The target was the flagellar protein FliJ from an Acidobacteriota bacterium. Its site was a helical surface with exposed hydrophobic side chains bordered by charged ones.

Target sequence: MENQVKDFEKKITLLKETRLQLLKLHKLLVDIERENYEKDNGQITSGQFLNLLLNEENFAWLRKFSTLIVEIDEMLDLSDGYTENMIEKQFSQMRNLLDLKNADEDFKTKYQMVLQNNSEVAGKHGELKNLLASK

Starting minibinder, 88 residues: QPTFRQIRIVLRVFLDRVRVIGENKGDEAARALLQEFEELEEELEALEKSDDPDEKAIEELMERVVALAEAYWRLLEEEDERREERRR

Co-folded model of the target and the binder:
Amino acid sequence: MENQVKDFEKKITLLKETRLQLLKLHKLLVDIERENYEKDNGQITSGQFLNLLLNEENFAWLRKFSTLIVEIDEMLDLSDGYTENMIEKQFSQMRNLLDLKNADEDFKTKYQMVLQNNSEVAGKHGELKNLLASK
Amino acid sequence: QPTFRQIRIVLRVFLDRVRVIGENKGDEAARALLQEFEELEEELEALEKSDDPDEKAIEELMERVVALAEAYWRLLEEEDERREERRR
Repeated sequence: MENQVKDFEKKITLLKETRLQLLKLHKLLVDIERENYEKDNGQITSGQFLNLLLNEENFAWLRKFSTLIVEIDEMLDLSDGYTENMIEKQFSQMRNLLDLKNADEDFKTKYQMVLQNNSEVAGKHGELKNLLASK
Repeated sequence: QPTFRQIRIVLRVFLDRVRVIGENKGDEAARALLQEFEELEEELEALEKSDDPDEKAIEELMERVVALAEAYWRLLEEEDERREERRR
């Protein structure tokens, strides 16, 4: 009983930490994509970039990160609480997102390119995978 | 064309980032932005539940979403400037 409660709370703490790292990784990816777009097309306003994030198929891969971040947040906000199985599902979804073997080809191509060309993204990616494996 | 859920997801990620900024100093601009986001989220949920949402209401909502994004990125630029000044 006491060990199971302690393990549950450790999982919640880890989920919150990995969600925060996922949020930081997402910001790096968004910043890189904006910079790359502006290199090719000239500077744009933030409102124009928001429209690209929402409407352009070329940016759809970034939404996989934001969708998962919000799903975790919504789970943590449930008034009736959440279960260990729901927490494990979120961990599984984070691992699946970072596992390039199981992602669609567009996501794999774009994420692999950023991982190969940006050491900060590669470092954050590795740190997040290590955190997820520490269970 | 984005769904209301997709718009709400993007705004919640912006909100999370603003919360981190606000935690540093009780930033008044960050608190104002959080309040605006909460109002927009309520309106997005109402439009999501509407069977026949008014096209003009959608357009007006999107103008507010764009204004929020501009304020958000301005806040990020100001935070980066404050960090740079502290390092000097």

All structures and binding outcomes here were predicted by computer, and none was measured.

In the starting model, the binder's first helix ran from target Leu54 past Ser66, Thr67 and Val70 to Leu23 and Lys27, with salt bridges along its edge. The third helix covered target Ser46, Gly47, Phe49 and Leu50. Each mutant was made by substitution in the current lead, meaning the best binder design up to that point.

## Mutant 1: Q6V/R8M/A69L

Binder Gln6 grazed target Leu54 and Arg63, Arg8 formed a salt bridge with target Glu74, and Ala69 rested on target Leu50. Given Q6V/R8M/A69L, the mutant was expected to fall far short of the starting design in binding. It could not be placed reliably on the target. Losing the salt bridge or crowding Leu50 may have mattered, but the effects could not be separated.

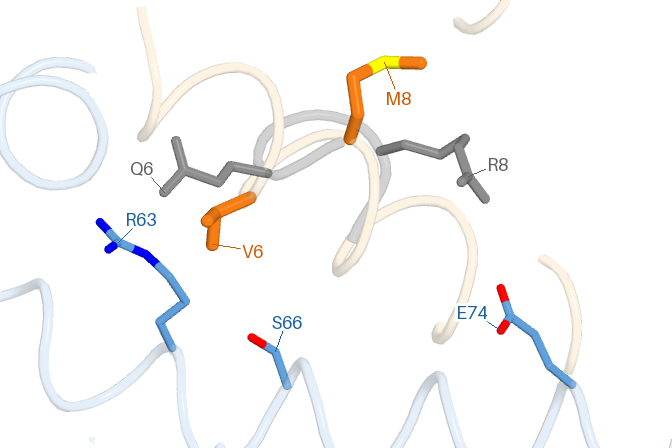
Q6V and R8M, with old side chains in gray, new ones in orange, and target Arg63, Ser66 and Glu74 in blue. These views use one predicted model apiece and draw its polar contacts as dashes; some don't hold up in repeat predictions, and the text doesn't count them.

## Mutant 2: R17Y

Binder Arg17, in the first helix, lay against target Leu23 and Lys27 and hydrogen-bonded to the Leu23 backbone. I called R17Y a large predicted winner for binding, and it became the current lead. Tyrosine kept both packing partners and hydrogen-bonded to target His26 and the Lys27 backbone. A neutral ring with a polar tip probably suited this spot better than a positive charge beside a lysine.

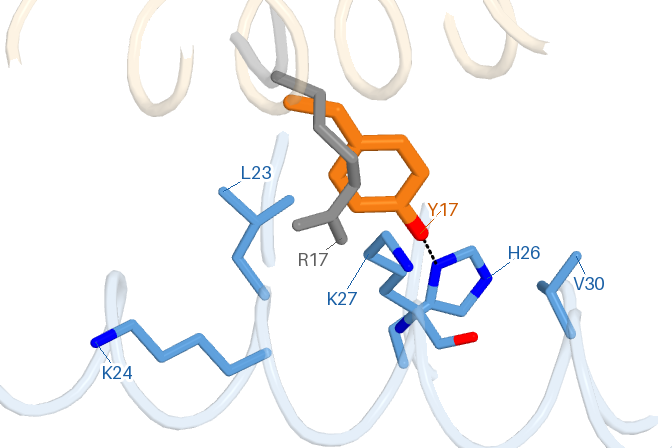
R17Y with target Leu23, Lys24, His26, Lys27 and Val30.

## Mutant 3: I9F/A69P

Binder Ile9 sat against target Ser66, Thr67 and Val70, while Ala69 now only brushed target Ser46 and Leu50. I9F/A69P versus the current lead: much weaker predicted binding. No dependable bound structure emerged. Phenylalanine may have been too bulky, and proline may have distorted the third helix, since it cannot donate a backbone hydrogen bond.

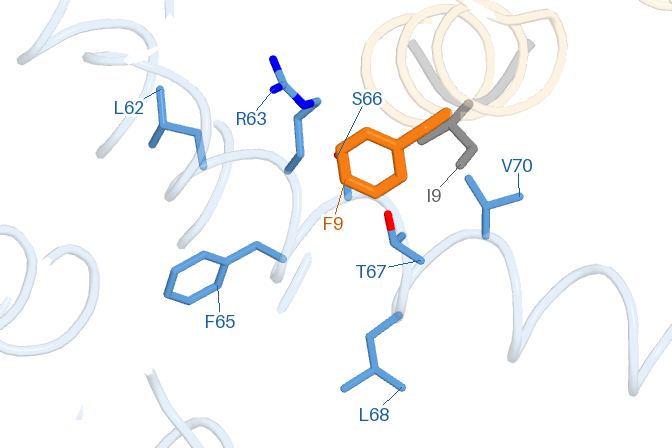
I9F laid onto the earlier design's pose, with nearby target residues including Ser66, Thr67 and Val70.

## Mutant 4: Y17W

Binder Tyr17 packed against target Leu23 and Lys27, with hydrogen bonds to His26 and the Lys27 backbone. Compared with the current lead, the binder carrying Y17W showed essentially no change in predicted affinity, so tyrosine stayed. Tryptophan lacked those hydrogen bonds but extended the packing to target Lys24. Its larger surface may have made up for the lost polar contacts.

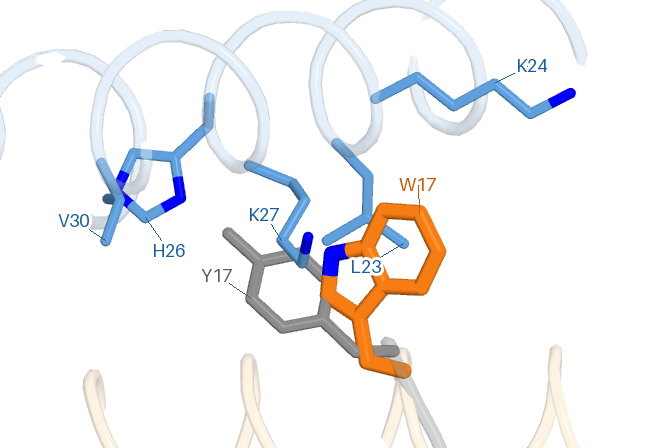
Y17W beside target Leu23, Lys24, His26, Lys27 and Val30.

## Mutant 5: P2A/I9M/Y17Q

Binder Pro2, in the opening loop, touched target Leu54 and Asn55. Ile9 met target Ser66, Thr67 and Val70, and Tyr17 engaged target Leu23, His26 and Lys27. With P2A/I9M/Y17Q, the mutant was expected to bind less well than the current lead and was dropped.

Ala2 kept target Leu54 and made a backbone hydrogen bond to Asn55. However, Met9 missed target Ser66, Gln17 lacked tyrosine's hydrogen bonds, and binder Arg5 lost its salt bridge to target Glu74. Any of these losses could have contributed.

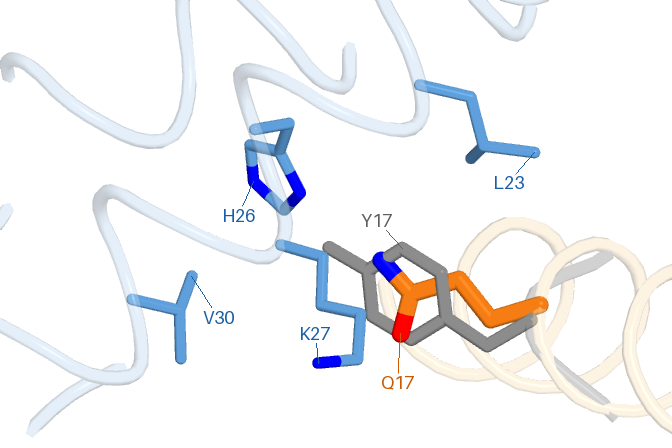
Y17Q with target Leu23, His26, Lys27 and Val30.

## Mutant 6: I9R

Binder Ile9 held its branched side chain against target Ser66, Thr67 and Val70. I rated I9R a heavy loser for predicted binding. Of those partners arginine kept only Val70, and the bridge from binder Arg5 to target Glu74 disappeared. Because the substitution stood alone, it suggested that this patch preferred a compact hydrophobic group to a long, charged one.

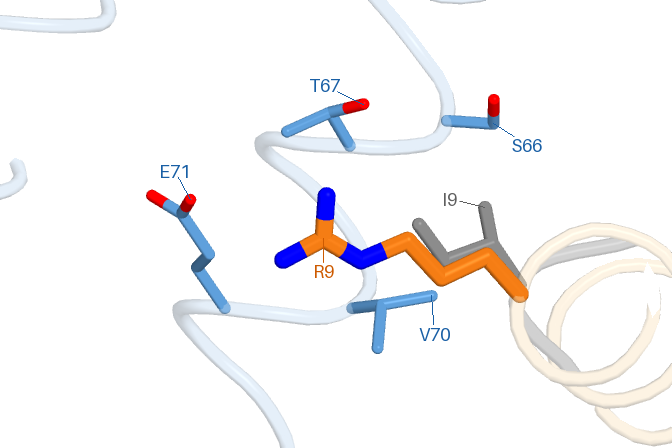
I9R near target Ser66, Thr67, Val70 and Glu71.

## Mutant 7: V13Y/V65I/E70K

Binder Val13 contacted target Ser66. On the third helix, Val65 skimmed target Leu50 and Glu70 lay against target Ser46. Set against the current lead, V13Y/V65I/E70K was computed to bind far more weakly. Its placement was too uncertain to assign contacts. Crowding by Tyr13 and the charge reversal at binder position 70 were both plausible causes.

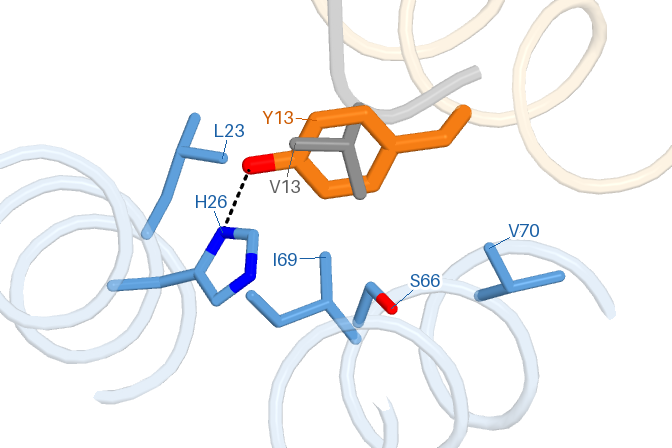
V13Y among target Leu23, His26, Ser66, Ile69 and Val70.

## Mutant 8: Y17F/A57V

Binder Tyr17 hydrogen-bonded to target His26 and the Lys27 backbone, whereas Ala57, in the third helix, had no lasting target contact. Relative to the current lead, Y17F/A57V showed a probable loss of predicted affinity and was not kept. Phenylalanine packed against target Leu23, His26 and Lys27 without hydrogen bonds, and binder Leu76 lost contact with Lys27. Removing the hydroxyl without adding tryptophan's surface may have been costly, though A57V could not be excluded.

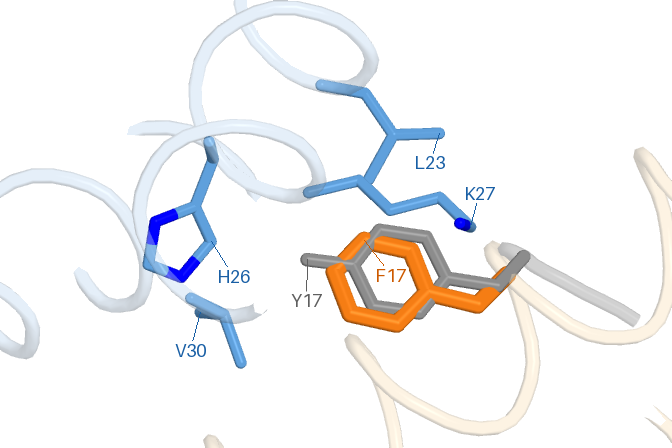
Y17F beside target Leu23, His26, Lys27 and Val30.

## Mutant 9: R12K/V20E

In the first helix, binder Arg12 lay on target Val70 and formed salt bridges with Asp73 and Asp77. Binder Val20 scarcely reached target Leu20 and Leu23. Given R12K/V20E, the mutant was expected to surpass the current lead in binding, and both substitutions were carried forward.

Lys12 retained target Val70 and Asp73, while Glu20 packed against target Leu20 and Lys24 and formed a salt bridge with the latter. Binder Val13 gained target Ile69, and binder Phe14 lost target Leu50. The new charge pair was a plausible source of the gain, but V20E was never tested alone.

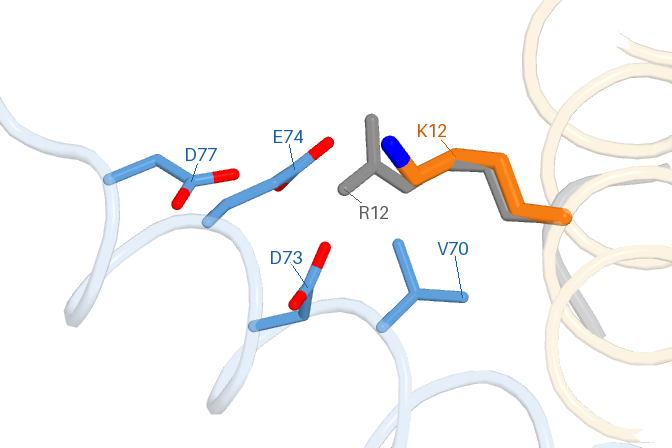
R12K with target Val70, Asp73, Glu74 and Asp77.

## Mutant 10: E43L/V65L/L76D

Binder Glu43, in the second helix, made no consistent target contact. Val65 just reached target Leu50, and Leu76 leaned on target Lys27. I called E43L/V65L/L76D a predicted winner for binding, and it became the current lead.

Leu43 also lacked steady contact. Leu65 settled on target Leu50, as did binder Phe14 and Val66. Asp76 formed a salt bridge with target Lys27 despite the like charge of nearby Asp31. Binder Tyr17 regained its hydrogen bond to target His26, while binder Pro2 and Ile7 lost their packing around target Leu54. Better coverage of Leu50 and the added charge pair may together have outweighed the losses.

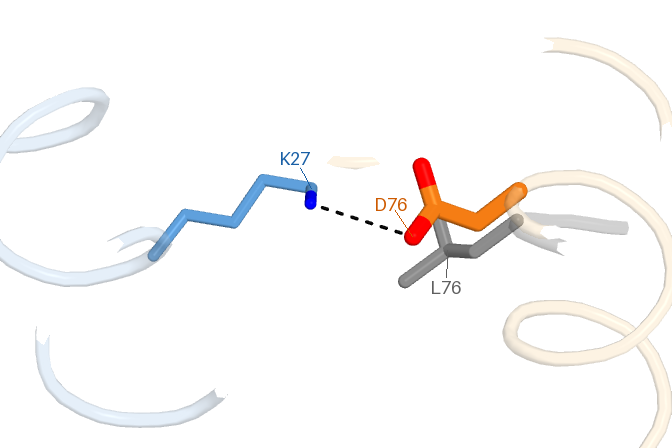
L76D next to target Lys27.

## Mutant 11: D16L

Binder Asp16, in the first helix, formed a salt bridge with target Arg19 and touched Leu23. D16L versus the current lead: about equivalent in modelled binding, so aspartate remained. Leucine packed against target Leu23 and Asp73. The binder's own Arg19 paired with target Asp73 but also approached the positive target Arg19. At target Gly47, packing by binder Val66 replaced a hydrogen bond from binder Glu70. The gains and losses apparently cancelled.

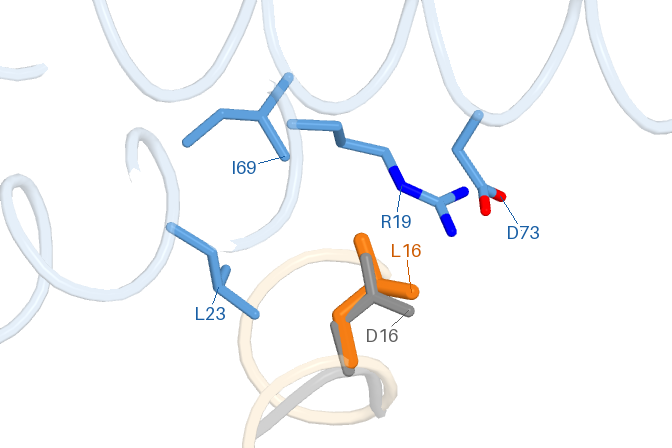
D16L with target Arg19, Leu23, Ile69 and Asp73.

## Mutant 12: V66A/A69M

In the third helix, binder Val66 rested on target Leu50, which Ala69 only grazed. In comparison to the current lead, the binder carrying V66A/A69M showed a gain in predicted affinity, and both substitutions were kept.

Met69 now packed against target Leu50, while Ala66 made only glancing contact. Binder Phe14 shifted from target Leu50 to Leu53, and binder Pro2 and Ile7 returned to target Leu54. Binder Glu70 lost its packing on target Ser46 and its hydrogen bond to Gly47. Moving bulk one turn along the helix may have seated the binder better over the leucines.

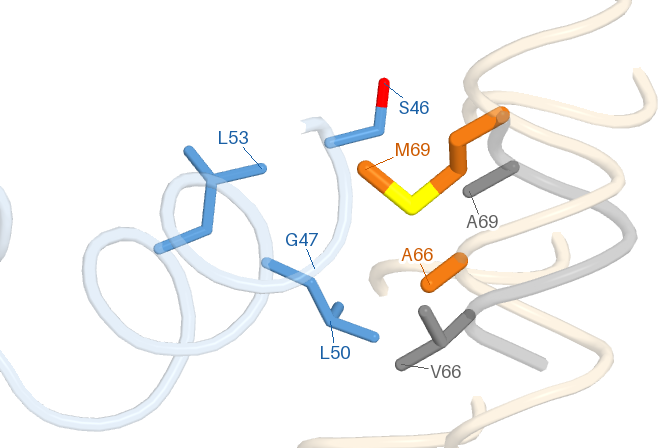
V66A and A69M with target Ser46, Gly47, Leu50 and Leu53.

## Mutant 13: I9K/A66R

Binder Ile9 still covered target Ser66, Thr67 and Val70, and Ala66 lightly touched target Ser46, Gly47 and Leu50. With I9K/A66R, binding was expected to fall far below that of the current lead.

Lys9 hydrogen-bonded to target Thr67 but lost Ser66, and Arg66 met target Gly47. Binder Glu70 rearranged its contacts nearby, and binder Met62 left target Leu50 and Leu54. The result echoed I9R, suggesting that positive charge was unwelcome at position 9, although A66R may have shared the blame.

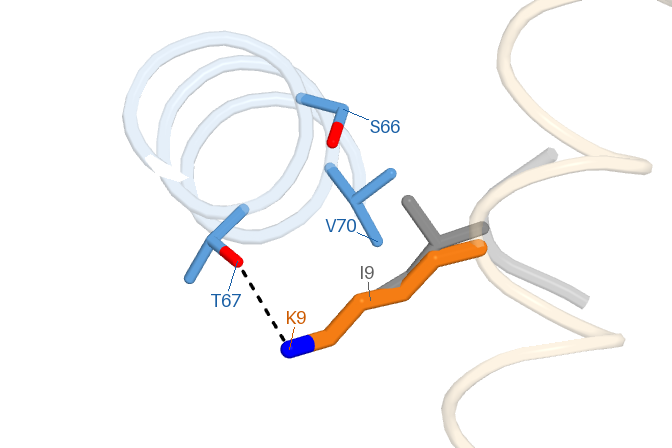
I9K near target Ser66, Thr67 and Val70.

## Mutant 14: D16L/M62Q

Binder Asp16 paired with target Arg19 and touched Leu23, while Met62, in the third helix, lay across target Leu50 and Leu54. I judged D16L/M62Q neutral for predicted binding, and the current lead stood. Leu16 again met target Leu23 and Asp73, Gln62 hardly reached Leu50 and Leu54, and binder Arg8 gained a salt bridge to target Glu74. Neither original side chain appeared essential.

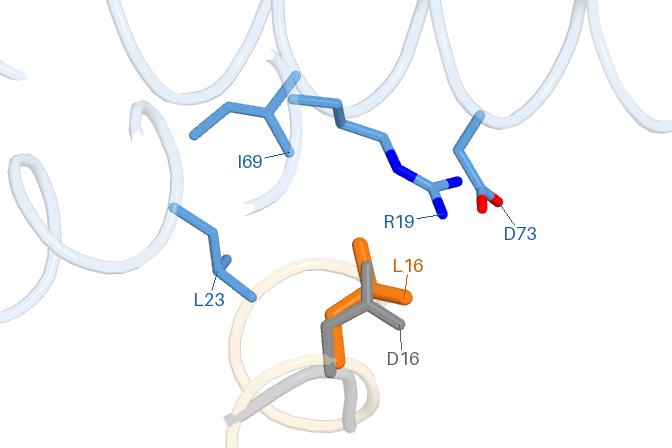
D16L among target Arg19, Leu23, Ile69 and Asp73.

## Mutant 15: V13T/M62Q

Binder Val13 sat against target Ser66, and Met62 against target Leu50 and Leu54. Weighed against the current lead, V13T/M62Q gave roughly equivalent computed binding and was not adopted. Both new side chains made only faint contacts, while binder Val10 picked up target Leu53. Threonine is close to valine in size and branching, which may explain why it was tolerated.

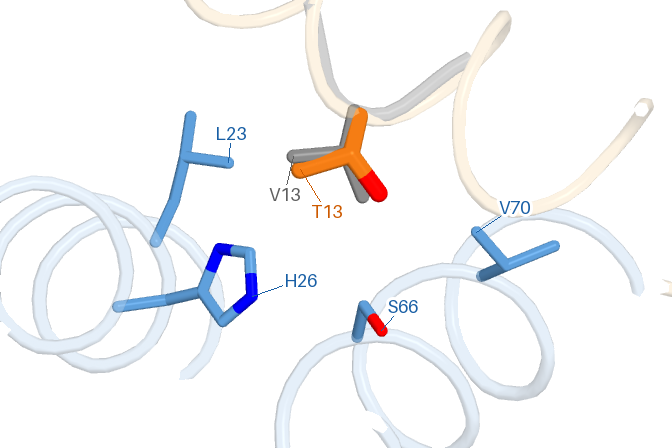
V13T with target Leu23, His26, Ser66 and Val70.

## Mutant 16: V10M/V13L

In the first helix, binder Val10 contacted target Leu50 and Leu54, and Val13 contacted target Ser66. Compared with the current lead, V10M/V13L showed a loss of predicted affinity. Met10 met target Leu53 and Leu54, and Leu13 reached target His26, Ser66 and Ile69. However, binder Ile7 and Phe14 lost their packing on target Leu54 and Leu53, respectively, and binder Lys12 lost its bridge to target Asp73. The larger side chains may have propped the helix away from the surface.

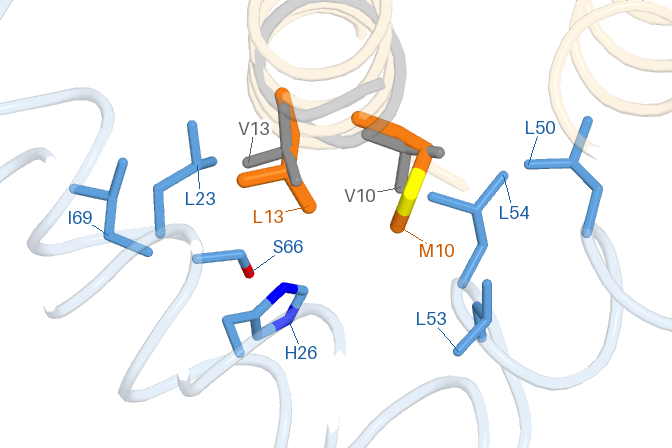
V13L and V10M with target Leu23, His26, Leu50, Leu53, Leu54, Ser66 and Ile69.

## Mutant 17: M62Q

Binder Met62 spanned target Leu50 and Leu54. Given M62Q alone, the mutant was expected to roughly equal the current lead in binding, so methionine stayed. Glutamine only brushed those leucines, while binder Val10 gained target Leu53. Neighbouring packing probably compensated, in keeping with the other mutants carrying M62Q.

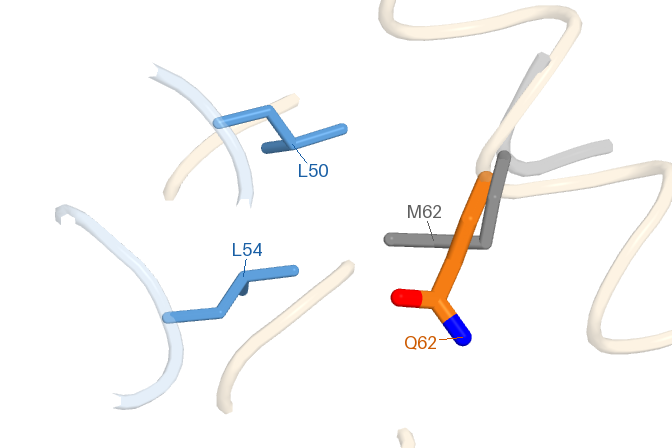
M62Q beside target Leu50 and Leu54.

## Final design and target preferences

The best design was mutant 12, carrying R12K/R17Y/V20E/E43L/V65L/V66A/A69M/L76D. It was predicted to bind far better than the start, with a confidently modelled interface.

Final sequence: QPTFRQIRIVLKVFLDYVREIGENKGDEAARALLQEFEELEELLEALEKSDDPDEKAIEELMERLAALMEAYWRLDEEEDERREERRR

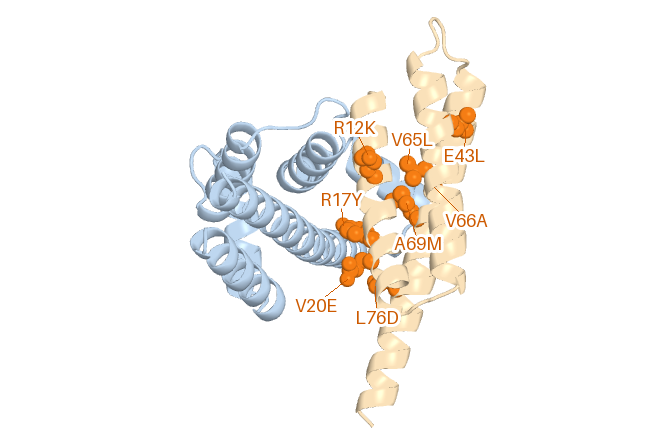
The final complex, with the target in pale blue, the binder in pale orange, and side chains that differ from the start as orange spheres.

On the binder's first helix, the predictions favored isoleucine at position 9 against target Ser66, Thr67 and Val70, with small branched residues at positions 10 and 13. At position 17 they favored tyrosine or tryptophan over target Leu23 and Lys27, and R17Y was the only gain traced to a single substitution. On the third helix, they favored leucine at 65 and methionine at 69 around target Leu50, with alanine at 66.

Around this core, the favored designs matched charges: binder Glu20 and Asp76 faced target Lys24 and Lys27, and binder Arg5 and Lys12 faced target Glu74 and Asp73. The added acids and the third-helix changes came in groups, so their individual worth remained uncertain. Binder positions 16 and 62 tolerated leucine and glutamine, respectively.

The predictions argued most clearly against a long, positive side chain at binder position 9. Less directly, because other substitutions came along, they also disfavored extra bulk at positions 9, 10 and 13, glutamine and probably phenylalanine at 17, and proline within the third helix.